# Designing an antibody Fv against an AbrB/MazE/SpoVT family protein

The starting design is an antibody Fv that uses both its heavy chain (HC) and light chain (LC) to sit on an AbrB/MazE/SpoVT family DNA-binding domain-containing protein from Nitrososphaerota.

Starting design: VH: QVQLKQSGPGLVAPSQSLSITCTVSGFSLTDSEVSWVRQPPGKGLEWLGVIWGSGGTYYNSALKSRLTISKDNSKSQVFLKMNSLQSEDTARYYCASALDENVEMEYWGQGTSVTVSA VL: DVLMTQSPLSLPVSLGDQASISCRSSQSLLDDDGKAYLEWYLQKPGQSPKLLIYKVSDRFSGVPNRFSGSGSGTDFTLKISRVEAEDLGVYYCFQTLQYPYTFGGGTKLEIK

Target: MPKAVSVTKKIGKTFKQYGRVTIPQKMLKHSKRREVTVVLEDMRYVFEADKYGRIYLPPEIRQRVEDMQVIEVATSDGNVLVKFKRF

Co-folded model of the target and the binder:
């Protein structure tokens, strides 16, 4: 099984408007669930990626991260984690 | 071989409900999504929604308050239900699916003709 | 919602002609994976739609090479290099970037 992979993305208009985050397919290929865990300071939310690797965060989660600039996507042992960071 | 077979045609009174069954063969509903598309007579195609292998759904924005897509994996059946039908809902209704990971609608049902008349 | 606009509405041709069909989207169909998500379908009279092209320019299995797709961002074209009788029908573009997915209004390819 492939080991951890990490990428970063700037938060742009597409995320703010639609809540869409596209996960690289290589991070999802070894996971049967295609599950993605969004980790905020105090909470974890689990989303399923579509066939193109996309998750869609609802407006209330987008509001929680409205001041952030970077999305970090990482894998470890078949888990995909999404975190939000300031510069 | 992959096949999507739909329930037969229907005549529906206004304000009643539509129910269509799409029975699939040649693949498992747990592994693939099924989409619904309709086409009013003489008009274009309109995407209605999709149900994922996991059971998650997404719907046409204009119809989401009246539309429910569900399935029974063990019976290989996907269901389209639409409430409060009006004459504008007269159309041919299709289910469609794909095994190819790059495309949305590789295999199509034969379509179900639905007429809504007073 | 992403609006898909096709032109022309009707395209009369003679067999053997080249045909060109336009599709425009109200938003870019390019995802951050570097790919654009636009499909083309043909619906022949009395039949279910049939997939021709995916991801703008990739021909689906069994589709003749006289069909070619091109475009970027918001502006897309389907070309048929030499129209055959089996190509007649209505062509639809379809975006698969953003839910709800949406079709263009269709272009009818018909004999003059």
């Amino acid at each position: 099984m492939p080991k951890a992979v990490s990428v970063t993305k700037k938060i742009g208009k597409t995320f703010k408007q639609y809540g869409r985050v596209t996960i690289p397919q290589k991070m999802l290929k070894h996971s049967k669930r295609r599950e993605v865990t969004v980790v905020l300071e105090d909470m974890r939310y689990v989303f399923e990626a579509d066939k193109y690797g996309r998750i869609y965060l609802p407006p209330e989660i987008r509001q929680r991260v409205e001041d952030m600039q970077v999305i970090e996507v990482a894998t470890s042992d078949g888990n995909v984690l999404v975190k939000f960071k300031r510069f | 071989q992959v096949q999507l077979k739909q329930s037969g045609p229907g005549l529906v009174a206004p304000s009643q409900s539509l129910s269509i069954t799409c029975t699939v063969s040649g693949f498992s509903l747990t592994d693939s999504e099924v989409s619904w598309v309709r086409q009013p007579p003489g008009k274009g195609l309109e995407w209605l929604g999709v149900i994922w292998g996991s059971g998650g759904t997404y719907y046409n924005s204009a119809l989401k308050s009246r539309l429910t897509i569900s399935k029974d994996n063990s019976k290989s059946q996907v269901f389209l239900k639409m409430n409060s039908l009006q004459s504008e809902d007269t159309a041919r209704y299709y289910c469609a699916s794909a095994l190819d990971e790059n495309v949305e609608m590789e295999y199509w049902g034969q379509g179900t003709s639905v007429t809504v008349s007073a | 919602d992403v609006l898909m606009t096709q032109s022309p509405l009707s395209l009369p041709v003679s067999l053997g002609d080249q045909a060109s069909i336009s599709c425009r989207s109200s938003q870019s169909l390019l995802d951050d994976d570097g790919k654009a998500y636009l499909e083309w379908y043909l619906q022949k009279p009395g039949q279910s739609p049939k997939l021709l092209i995916y991801k703008v320019s990739d021909r689906f299995s069994g589709v003749p090479n006289r069909f070619s797709g091109s475009g970027s961002g918001t502006d897309f074209t389907l070309k048929i290099s030499r129209v055959e009788a089996e190509d007649l029908g209505v062509y639809y573009c379809f975006q698969t970037l953003q839910y709800p997915y949406t079709f263009g209004g269709g272009t009818k390819l018909e004999i003059k």

Numbering is sequential along each chain. Binder residues are marked HC or LC, and unmarked residues belong to the target. All structures and binding effects here come from computation, not measurement.

HC W52 lies across E48, A49 and D50, HC S54 hydrogen-bonds to E48, and HC E33 forms a salt bridge with K51. CDR-H3 meets the loop residues K51 and Y52. In CDR-L1, LC D31 pairs with R20 and R54, LC D32 pairs with K9, and LC Q27 touches the helix residue Y18. CDR-L3 runs along the strand residues R20, R54 and Y56.

1. What does HC G56S + LC Q27W + LC L97V do to the starting design? The mutant ranks better and becomes the running best. Where LC Q27 reaches only Y18, the tryptophan spreads over K13, T14, Q17 and Y18 and hydrogen-bonds to T14. HC S56 adds a hydrogen bond to E48 that glycine lacks. LC V97 rests on R54 instead of R20, and its backbone hydrogen bonding extends from R54 to R20 and Y56. Covering the helix with a broad ring plausibly helps, though the mutations share the credit.

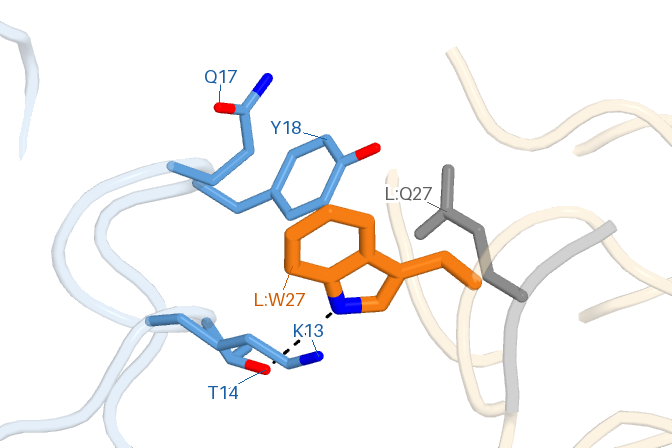
LC Q27W is shown beside K13, T14, Q17 and Y18, with the old side chain gray, the new one orange and target residues blue. Here and below, any dashes link polar atoms that lie close in one sampled model; the discussion ignores those that don't recur across predictions.

2. How does HC D100Q + LC Y101N compare with the running best? It ranks worse. HC Q100 only grazes K51, as the aspartate does, while LC N101 gives up the tyrosine's light contact with D50, Y52 and R54. Elsewhere, HC E33 loses its salt bridge to K51 and sits near the like-charged D50, so the cost may be indirect.

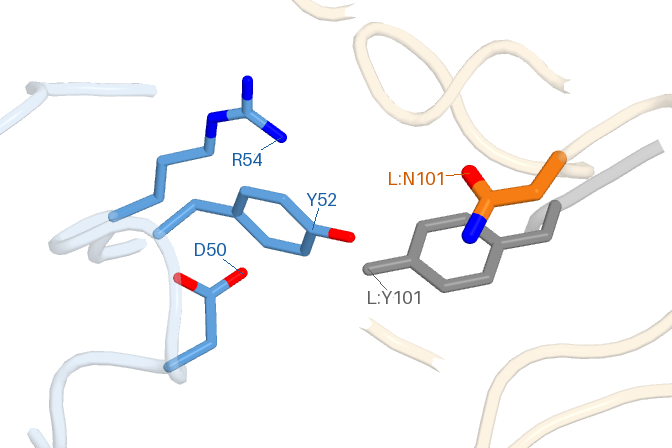
LC Y101N is shown with D50, Y52 and R54.

3. What follows from HC S54Y + LC D32E + LC Y37P? This is a far poorer predicted binder, with no reliable placement on the target. In the running best, HC S54 bonds to E48, LC D32 to K9 and T22, and LC Y37 rests on Y52 and R54. A bulky ring, a longer acid or a backbone-constraining proline could each upset that fit.

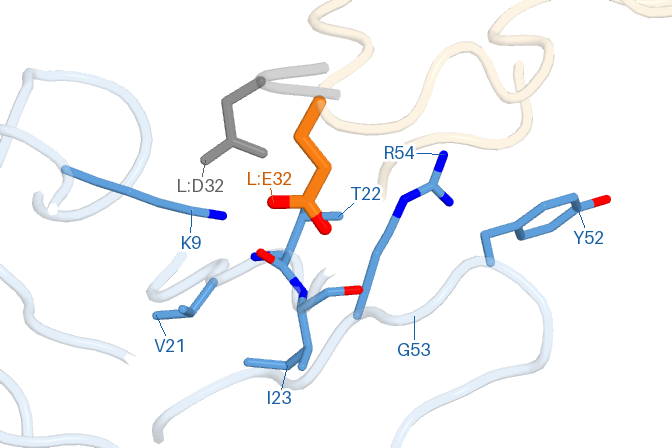
LC D32E is overlaid on the earlier pose near K9, T22, Y52 and R54.

4. Does HC S54R + HC Y58F + LC T96V change the ranking? It is predicted to be about neutral and is not kept. HC R54 stays on E48 and reaches a salt bridge with E35, beyond serine's range. HC F58 gains contact with Y56, and LC V96 with Y52. These gains may be offset by HC E104 losing its K51 salt bridge and Y52 packing, and by LC W27 leaving K13.

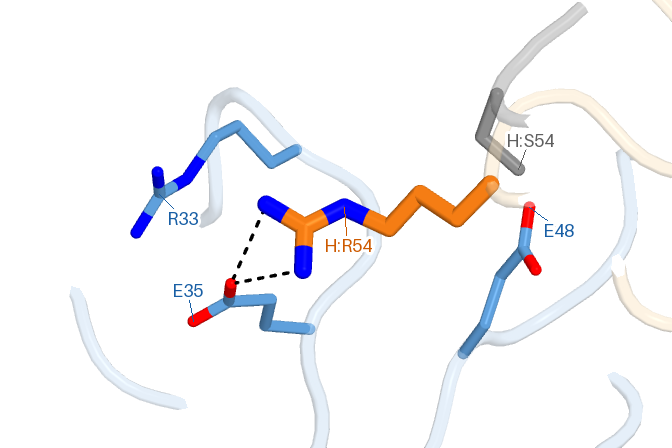
HC S54R is shown with R33, E35 and E48.

5. What about LC T96V + LC Q98N? The ranking hardly moves, so the running best stands. LC V96 keeps the backbone hydrogen bond to R54. The shorter amide of LC N98 leaves Y56 but still touches Y18 and bonds to R20. Both replacements resemble the originals in shape, which probably explains the tolerance.

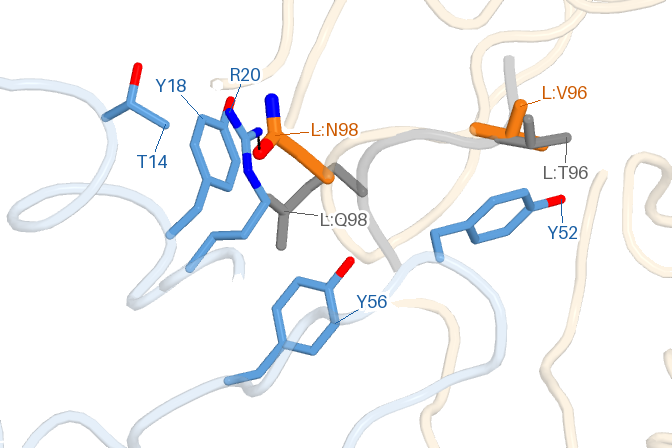
LC Q98N and LC T96V appear with Y18, R20, Y52 and Y56.

6. How does HC S54V + LC D32N + LC Y99F fare? It ranks far lower, and its position on the target is uncertain. The mutations remove the hydroxyl that bonds to E48, the charge that pairs with K9, and the hydroxyl of the ring against Y56. The lost charge is a reasonable suspect, but it is not tested alone.

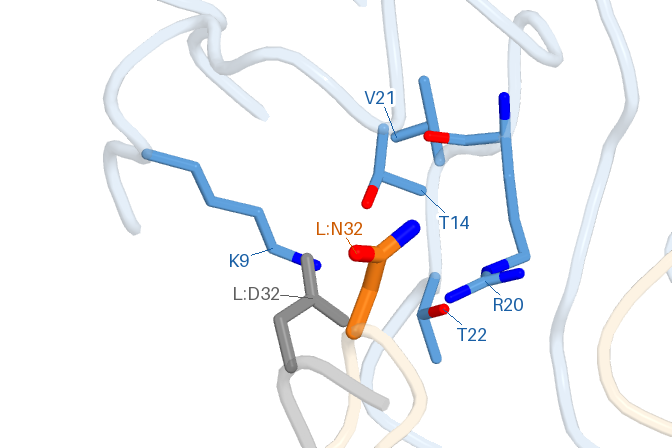
LC D32N is overlaid on the earlier pose near K9, R20 and T22.

7. What is the effect of LC W27Q + LC T96I? The modelled interaction gets weaker. The restored glutamine makes no lasting contact, leaving the tryptophan's helical patch uncovered. LC I96 keeps the backbone bond to R54 and adds contact with Y52. Losing the large ring seems the likelier cause, in keeping with the first mutant.

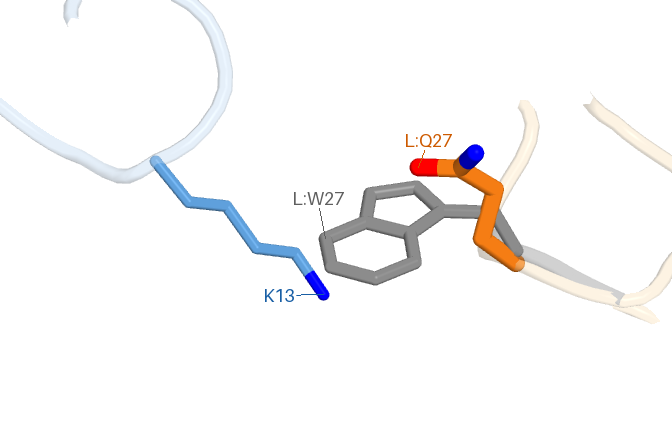
LC W27Q is shown near K13, with the old binder overlaid on the new pose.

8. Where does LC D32G + LC Y101I rank? It ranks far worse, with no dependable model of the complex. Glycine has no side chain to pair with K9 or bond to T22, and isoleucine replaces a ring at the edge of D50, Y52 and R54. Together with the earlier replacements, this suggests that LC D32 matters for both its length and its charge, although other mutations always accompany it.

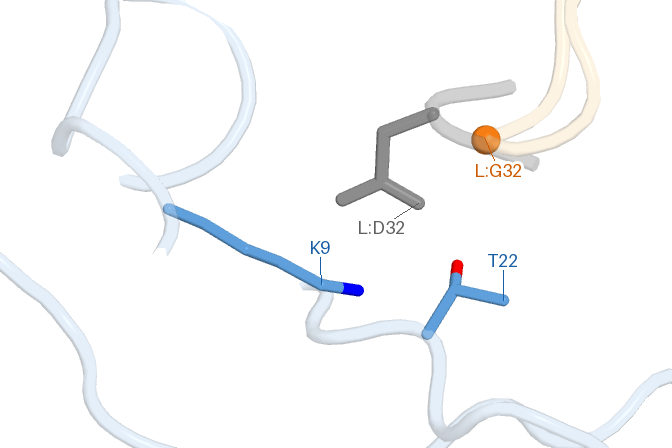
LC D32G is overlaid on the earlier pose beside K9 and T22.

9. What happens with HC W52N + HC V103E? The pair is predicted to be strongly deleterious, and no trustworthy pose emerges. A small, polar asparagine probably cannot cover E48, A49 and D50 as tryptophan does. HC V103 makes a backbone hydrogen bond to K51, and an acid there might be unwelcome so near D50. Either mutation could be responsible.

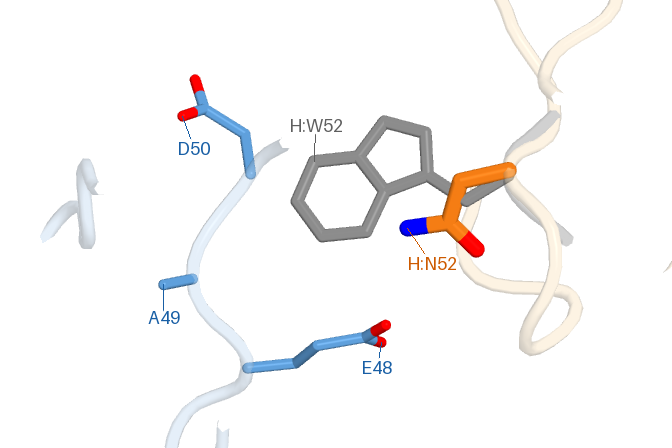
HC W52N is overlaid on the earlier pose beside E48, A49 and D50.

10. How does the interface respond to HC S54D + HC S56I + LC Y99Q? The modelled interaction gets much weaker. Both serines hydrogen-bond to E48 in the running best. Now HC D54 puts a negative charge beside that acid, HC I56 offers only a nonpolar surface, and HC W52 loses its contact with it. LC Q99 still lies against Y56, so repulsion and lost hydrogen bonds at E48 are the likelier explanation.

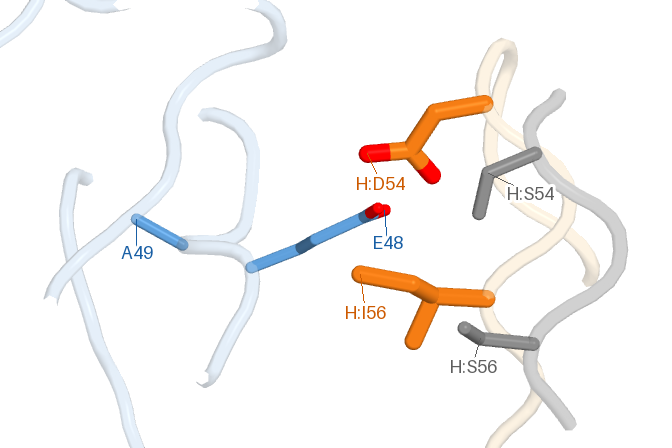
HC S54D and HC S56I are shown with E48 and A49.

11. What comes of LC L30G + LC Y37W + LC Y101F? The mutant is a poorer predicted binder. LC G30 gains a backbone bond to R20, which the leucine only brushes, and LC F101 settles against Y52. However, LC W37 keeps Y52 without the tyrosine's contact with R54, LC D31 loses its bond to T22, and HC E104 loses its K51 salt bridge. These losses appear to outweigh the gains.

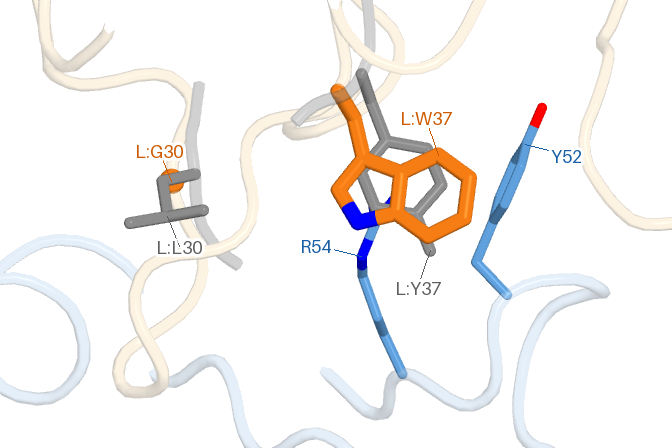
LC Y37W and LC L30G appear with Y52 and R54.

12. How does HC W52L + HC S54R compare? It ranks higher and becomes the running best. Leucine gives up A49 but still covers E48 and D50. Arginine trades serine's hydrogen bond to E48 for a backbone one and forms a salt bridge with E35, while lying against the like-charged R33. HC G53 and HC S56 also gain backbone bonds to E48, although HC E33 and HC E104 lose their salt bridges to K51. Since HC S54R also appears in the neutral fourth mutant, the smaller leucine may help the loop settle around E48.

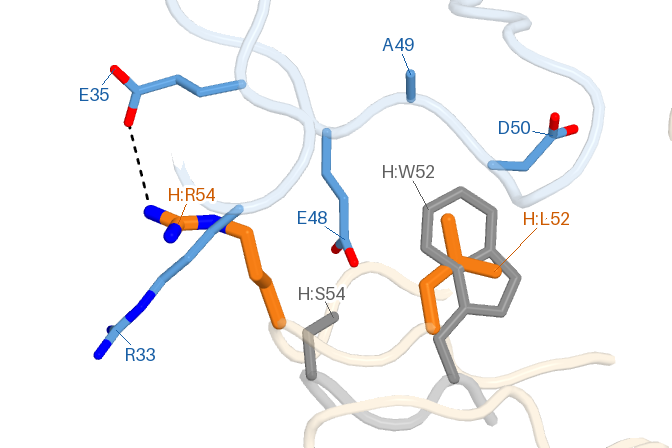
HC W52L and HC S54R are shown with R33, E35, E48, A49 and D50.

13. What does LC L30P + LC D31N do? It is predicted to be highly deleterious. LC D31 forms salt bridges with R20 and R54 and bonds to T22, whereas the similarly sized but neutral asparagine holds no stable contact. LC P30 loses the leucine's faint contact with R20. The two arginines probably need a negative partner, though proline may also distort the loop.

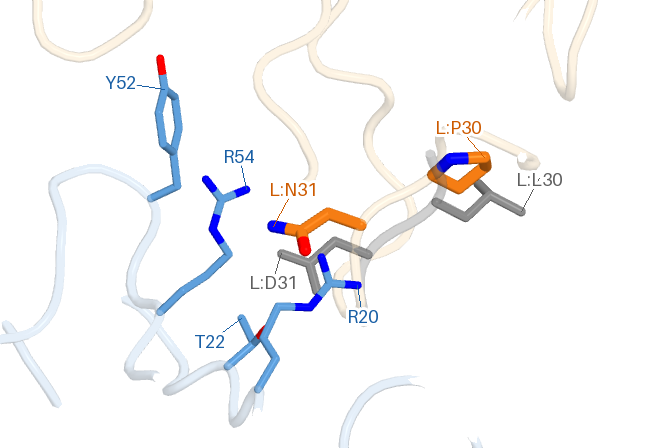
LC D31N and LC L30P appear with R20, T22, Y52 and R54.

14. Where does LC K35N + LC T96I + LC Q98N land? It is a better predicted binder and is carried forward as the running best. Neither LC K35 nor LC N35 steadily touches the target. LC I96 meets Y52 and R54 as the threonine now does, and LC N98 keeps Y18 and R20 while leaving Y56. These local contacts do not explain the gain. It may arise elsewhere, as HC V103 and HC E104 add backbone bonds to Y52 and LC W27 regains its bond to T14.

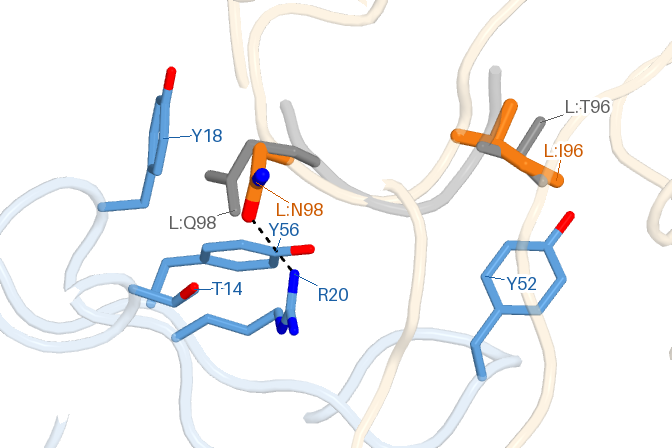
LC Q98N and LC T96I are shown with T14, Y18, R20, Y52 and Y56.

15. What results from LC L30Y + LC I96M + LC N98P? The mutant ranks much lower. LC Y30 loses the backbone bond to R20 that the leucine makes in the running best. LC P98 still touches Y18 but no longer bonds to R20, while LC M96 preserves the isoleucine's contacts. A looser hold on R20, perhaps with strain from proline, is a plausible cause.

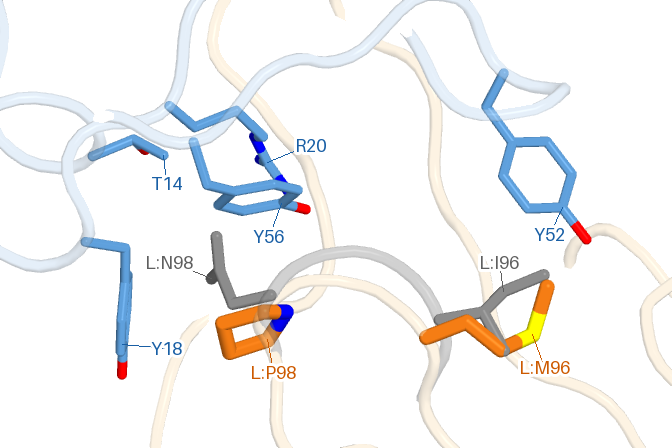
LC N98P and LC I96M appear with Y18, R20, Y52 and Y56.

The overall best is mutant 14, which ranks far better than the start and has a confidently predicted interface. It carries HC W52L + HC S54R + HC G56S + LC Q27W + LC K35N + LC T96I + LC L97V + LC Q98N.

Final design: VH: QVQLKQSGPGLVAPSQSLSITCTVSGFSLTDSEVSWVRQPPGKGLEWLGVILGRGSTYYNSALKSRLTISKDNSKSQVFLKMNSLQSEDTARYYCASALDENVEMEYWGQGTSVTVSA VL: DVLMTQSPLSLPVSLGDQASISCRSSWSLLDDDGNAYLEWYLQKPGQSPKLLIYKVSDRFSGVPNRFSGSGSGTDFTLKISRVEAEDLGVYYCFQIVNYPYTFGGGTKLEIK

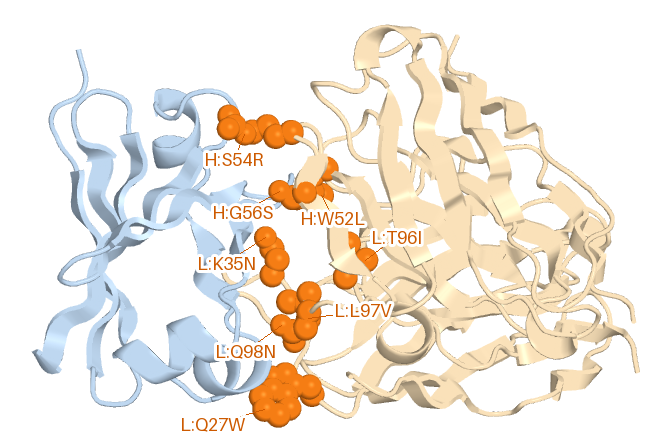
The whole final complex is shown with the target pale blue, the binder pale orange and side chains that differ from the start as orange spheres.

What does this target want from a binder? Because every mutant combines mutations, the preferences at single positions are inferences. On the light chain, the predictions favor short acids, LC D31 and LC D32, facing the basic R20, R54 and K9, and a broad aromatic, LC W27, over the helix. They also favor a CDR-L3 that keeps its backbone bonds to the strands, with branched side chains such as LC I96 and LC V97 and an amide such as LC N98 for R20. On the heavy chain, they favor a hydrophobic residue such as HC L52 over E48 and D50, a small hydrogen-bond donor such as HC S56 beside E48, and the long, positive HC R54 reaching E35.

The predictions disfavor altering either of those aspartates, placing an acid beside E48, or introducing proline into the light-chain contact loops. Every mutant that replaces LC L30, LC Y37, LC Y99 or LC Y101 also ranks lower, so the predictions support keeping those residues.